# Design review: a helical minibinder against a LuxR-family regulator

The target was a LuxR-family regulatory protein from Mycobacteriales, possibly a single domain of it.

Target sequence: MSTTLNHLLHRPHAPRPRITAATAALQAPVARPALIRPTLSAREIEVLLRWLHCDSKSAVAADMYLSLGTVNTHLARIRAKYAQVGRAAPTKAALVARAVQDGLISIDEL

The starting design was a 72-residue minibinder with three helices, which could not be placed on the target with any confidence.

Starting sequence: PPSPAEALELRRRRTRASFERHARRWRRQGLTEEDIEAARDVVEDYVLAAEFESFRALMRAYSKAAREVAAQ

All structures and binding effects described here were computed, and experiments might show something different. Each variant was made from the running best and compared with it.

## Helix 3 and the surface around target Ala93

The first variant carried A65L, and the predicted verdict was strongly stabilizing for binding. The binder now took a defined position, with its Leu65 resting against target Lys92 and Ala93. Leucine reaches farther than alanine and probably supplied nonpolar surface to cover the target's small methyl group and the hydrocarbon stretch of its lysine. This variant became the running best.

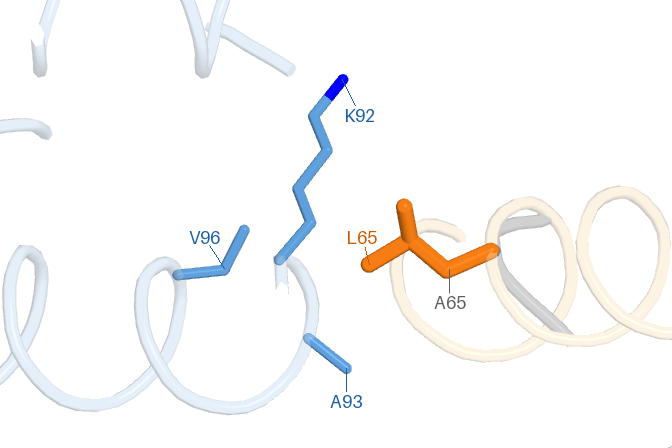
A65L beside target Lys92, Ala93 and Val96, with the old side chain in gray, the new one in orange and target residues in blue. In every panel, a dashed line is a polar contact in that particular model; only those that persist from model to model count as bonds in the text.

The Y62Q variant was predicted to be a severely impaired binder. Binder Tyr62 had lain against target Ala93 and hydrogen-bonded to its backbone, whereas glutamine found no lasting contact and the binder shifted. Glutamine can also donate a hydrogen bond, but its flexible chain was apparently a poor substitute for a broad, rigid ring.

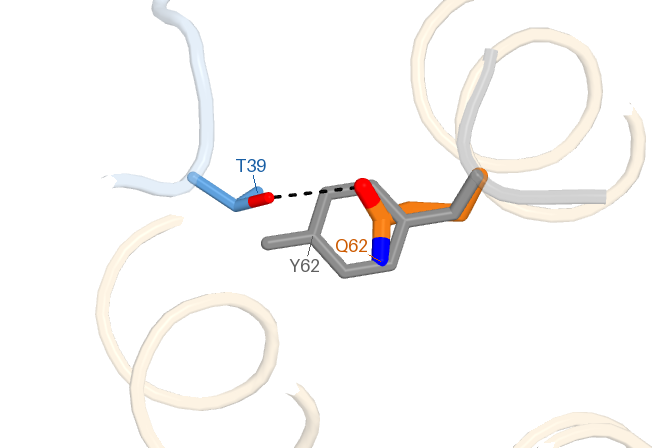
Y62Q, shown with target Thr39.

For A49S/Y62V, the computed consequence for complex formation was a large loss. The binder no longer had a reliable placement. Its Ala49, on helix 2, had made a backbone hydrogen bond to target Thr3, which serine could in principle retain. Valine lacks both the reach and the hydroxyl of binder Tyr62, making it the likelier cause, although the substitutions were not separated.

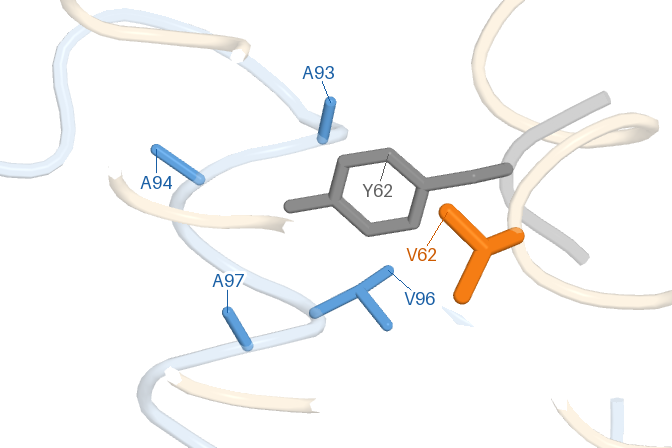
Y62V laid onto the earlier pose, near target Ala93, Ala94, Val96 and Ala97.

## Helices 2 and 3 along target Thr91 to Gln101

For A39L, modelled binding to the target was much lower. This helix 2 position only grazed target Ala97, whether it held alanine or leucine. The binder shifted, gaining a hydrogen bond from its Tyr62 to the backbone of target Ala97 and losing the salt bridge between its Lys64 and target Asp55. The extra bulk may have displaced the helices without adding useful packing.

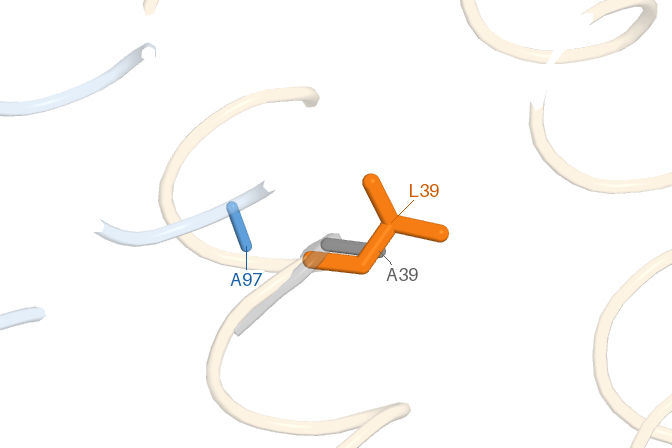
A39L next to target Ala97.

Adding A38I/V42R/D45T/A49Q to helix 2 was expected to make binding far weaker. In the running best, binder Ala38 sat lightly by target Ala94, Ala97 and Arg98, and binder Val42 nestled against target Ala97 and Gln101. Binder Asp45 formed a salt bridge with target Arg32, and binder Ala49 bonded to target Thr3.

The variant docked differently, with its Ile38 and Arg42 both meeting target Gln84 and its Thr45 and Gln49 holding no steady partner. Removing an acid and adding an arginine near the target's arginines plausibly disfavored the earlier site, but no single substitution could be blamed.

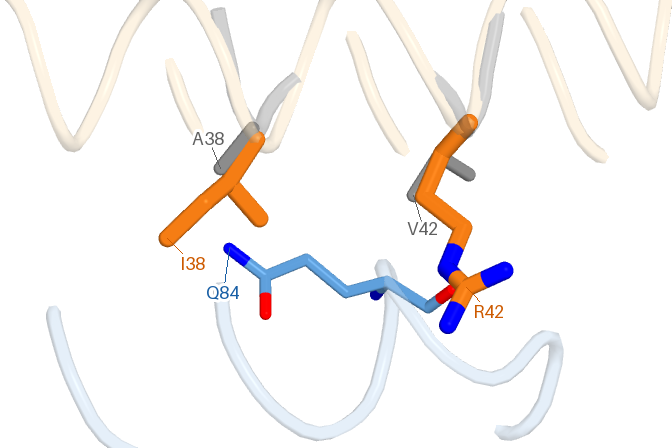
V42R and A38I with target Gln84.

L65E, on helix 3, greatly weakened the predicted interaction with the target. The leucine's packing against target Lys92 and Ala93 gave way to a complex with no dependable arrangement. Although a nearby lysine might seem to invite an acid, the results for alanine, leucine and glutamate together suggested a need for nonpolar bulk.

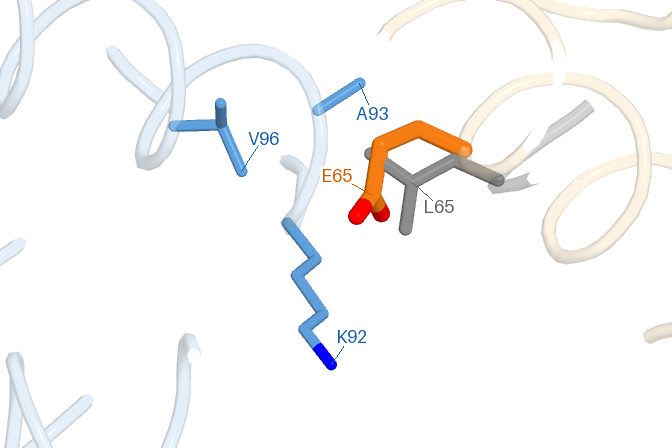
L65E with target Lys92, Ala93 and Val96.

The variant carrying D35L was computed to be strongly destabilizing for binding. Binder Asp35, on helix 2, had hydrogen-bonded to target Thr91 while touching both it and Ala93. With leucine, the binder's placement became uncertain. Leucine branches like aspartate but its side chain cannot accept a hydrogen bond, so the polar contact probably mattered.

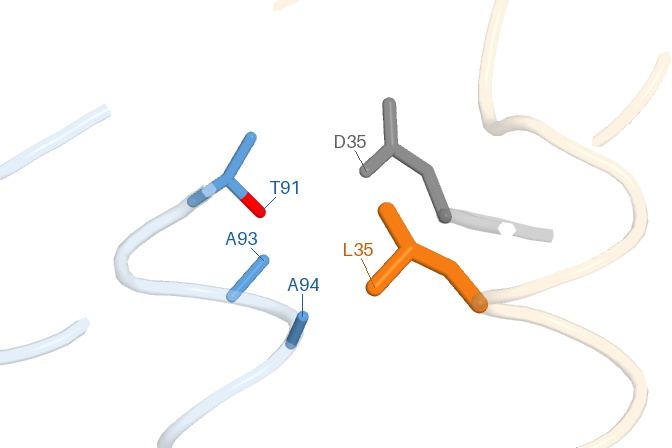
D35L with target Thr91, Ala93 and Ala94.

## The patches at target Arg32 and Ile107

The D41G/S54K variant was an improved binder in the predictions. Binder Asp41 had only brushed target Arg32, Arg98 and Gln101, and glycine stayed marginally in touch with Arg32 and Gln101. On helix 3, Lys54 packed against target Ile107, which serine had scarcely reached.

Elsewhere, binder Ala38 settled against target Ala94, binder Asp45 hydrogen-bonded to target Gln101, and binder Leu48 met target Arg32. Either the long lysine chain or the room left by glycine could have helped. Both substitutions joined A65L in the running best.

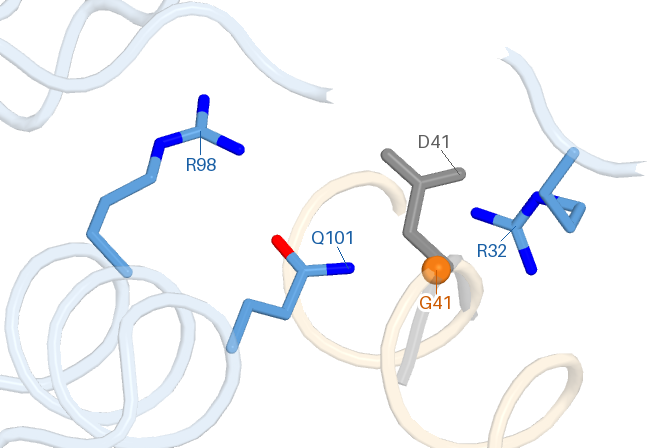
D41G with target Arg32, Arg98 and Gln101.

G41Y/E44Y brought a large predicted loss in complex formation. Binder Tyr41 only skimmed target Gln101, and binder Tyr44 lost the glutamate's faint contact with target Arg32. The bond from binder Asp45 to target Gln101 and the packing of binder Leu48 on target Arg32 also disappeared. The rings may have kept helix 2 from seating closely on this polar patch.

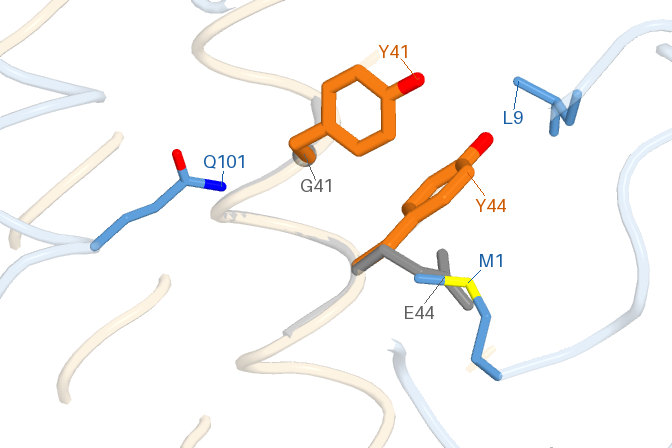
G41Y and E44Y, shown with target Met1, Leu9 and Gln101.

With D45E/K54Y, computed binding was much lower. Binder Asp45 had engaged target Arg32 and Gln101, and binder Lys54 had rested on target Ile107, but the variant could not be docked with confidence. Glutamate kept the charge while lengthening the side chain, and tyrosine replaced a flexible cation with a ring. Either could have spoiled the fit.

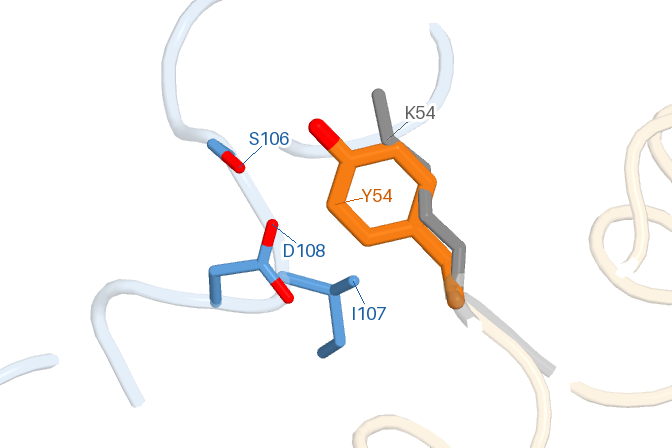
K54Y laid onto the earlier pose, near target Ser106, Ile107 and Asp108.

Adding A57E/L58Y was expected to make binding far weaker. Binder Ala57 and Leu58 had both pressed against target Ile107, and no reliable pose survived their replacement. Glutamate may have been repelled by target Asp108, or tyrosine may have been too large for the leucine's space.

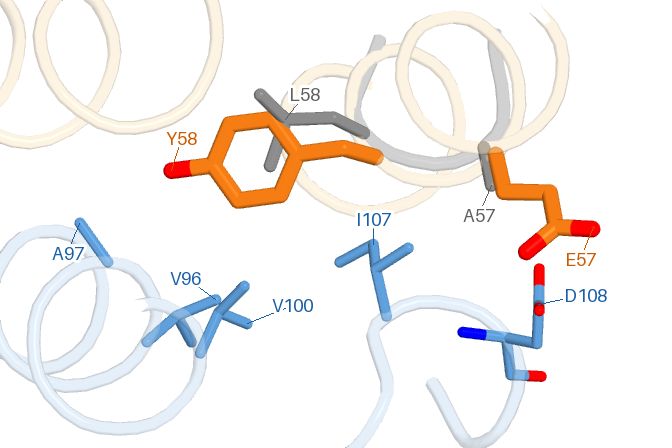
A57E and L58Y laid onto the earlier pose, with target Val96, Ala97, Val100, Ile107 and Asp108.

## The binder's tyrosines at target Ala93 and Ile107

D35G/E44D/Y46L/Y62I sharply weakened the modelled interaction with the target. It removed the side chains through which binder Asp35 bonded to target Thr91 and binder Tyr62 bonded to target Ala93 while covering Ala93 and Val96. It also altered binder Tyr46, on target Ile107, and binder Glu44, at the fringe of target Arg32. The binder's position became uncertain, and each substitution's share in that remained unknown.

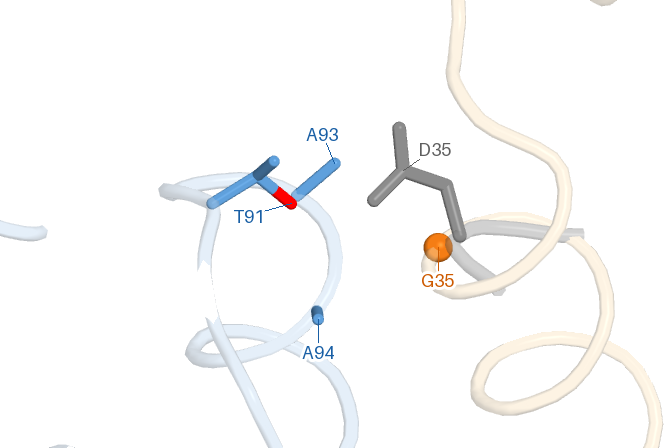
D35G laid onto the earlier pose, near target Thr91, Ala93 and Ala94.

For the Y62F variant, the predicted verdict was destabilizing for binding. Phenylalanine still covered target Ala93 and Val96 and also reached Ala97, but the backbone hydrogen bond was gone and the binder shifted. The penalty was plain, though smaller than glutamine's in the earlier background, suggesting that ring and hydroxyl each contributed.

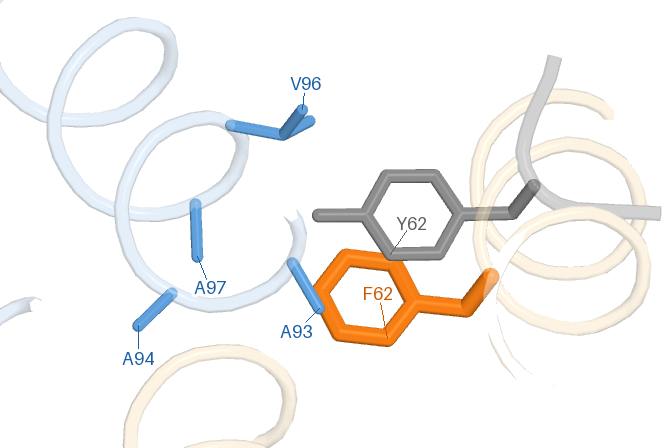
Y62F with target Ala93, Ala94, Val96 and Ala97.

The Y46L variant was computed to be an impaired binder. Leucine kept this helix 2 position against target Ile107, but binder Lys54 and Ala57 came away from that residue, and binder Leu48 left target Arg32. New contacts from binder Ala61 to target Leu110 and from binder Tyr62 to the backbone of target Ala97 did not compensate. The larger ring at position 46 may have supported the packing around it.

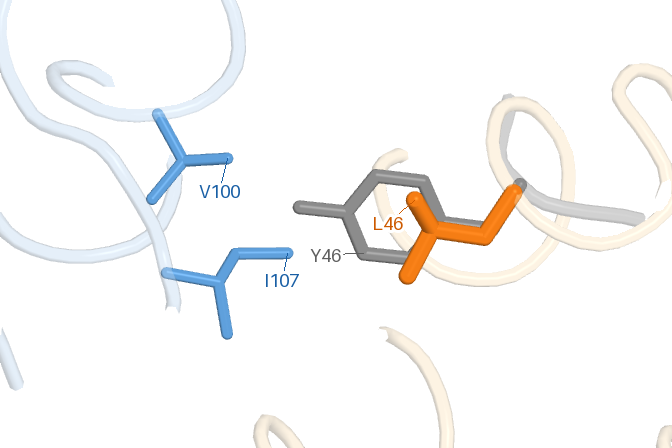
Y46L with target Val100 and Ile107.

## The target's flanking loops and the helix between them

For E34I/G41E/A57K/A61V, predicted binding was higher. Binder Ile34 lay against target Ala88 as well as Pro90, which the glutamate had already touched. Binder Glu41 formed a salt bridge with target Arg98 and a hydrogen bond to target Gln101, presumably helped by a longer reach than the original aspartate had.

On helix 3, Lys57 extended the alanine's contact with target Ile107 to Asp108 and Leu110, and binder Val61 turned glancing contacts with target Ile107 and Leu110 into packing. Binder Lys54 also gained a hydrogen bond to target Ser106, while the contacts that binder Ala38, Asp45 and Leu48 had acquired with D41G/S54K were lost. No substitution could be credited alone, and all four entered the running best.

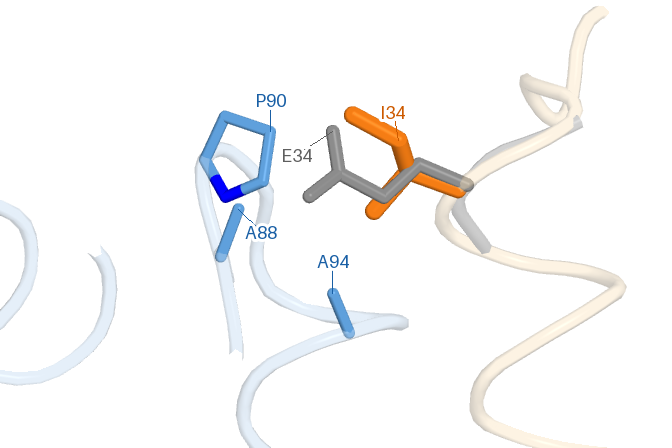
E34I with target Ala88, Pro90 and Ala94.

E9R/E44D/L48G/Y62Q was expected to make binding far weaker. The complex lost its defined arrangement. Binder Glu9, on helix 1, and binder Glu44 and Leu48 had held no persistent target contacts, whereas binder Tyr62 had bonded to target Ala93 and covered Ala93 and Val96. Y62Q was the likeliest cause, given its earlier result alone, though glycine could also have loosened helix 2.

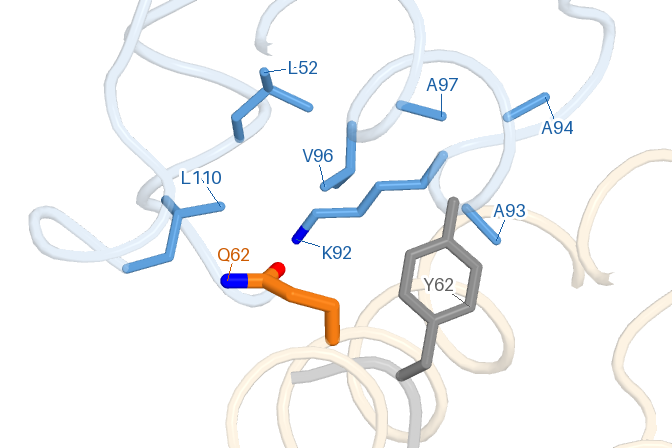
Y62Q laid onto the earlier pose, with target residues including Lys92, Ala93, Val96 and Ala97.

## The interface as a whole

The best design overall differed from the start by E34I/D41E/S54K/A57K/A61V/A65L. Its predicted binding was far better, and its interface was modelled with confidence.

Final sequence: PPSPAEALELRRRRTRASFERHARRWRRQGLTEIDIEAAREVVEDYVLAAEFEKFRKLMRVYSKLAREVAAQ

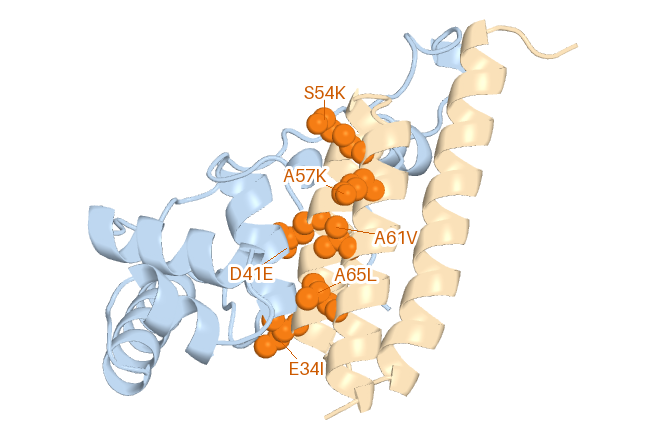
The final complex, with the target in pale blue, the binder in pale orange and side chains that differ from the start as orange spheres.

The predictions favored a binder that laid helices 2 and 3 over the target's nonpolar surface from Ala93 to Leu110. Single substitutions gave the clearest support for four binder residues: nonpolar Leu65 against target Lys92 and Ala93, Tyr62 with both ring and hydroxyl at target Ala93, hydrogen-bonding Asp35 at target Thr91, and aromatic Tyr46 at target Ile107.

Grouped substitutions and modelled contacts supported the rest less directly. Aliphatic side chains suited binder position 34 at target Pro90, position 42 at target Ala97, and positions 58 and 61 at target Ile107. Binder acids Glu41 and Asp45 paired with target Arg98 and Arg32, respectively. Binder Lys54 and Lys57 lay across target Ile107, with Lys54 forming a salt bridge to target Asp108. Binder Lys64 paired with target Asp55, although binder Glu68 left a like charge nearby and was never varied.

The predictions disfavored leucine's bulk at binder position 39, alanine or an acid at 65, leucine at 35 or 46, and every replacement tried for Tyr62. Variants that added tyrosines at 41 and 44, at 54 or at 58 also fared poorly, though none of those substitutions was tested alone.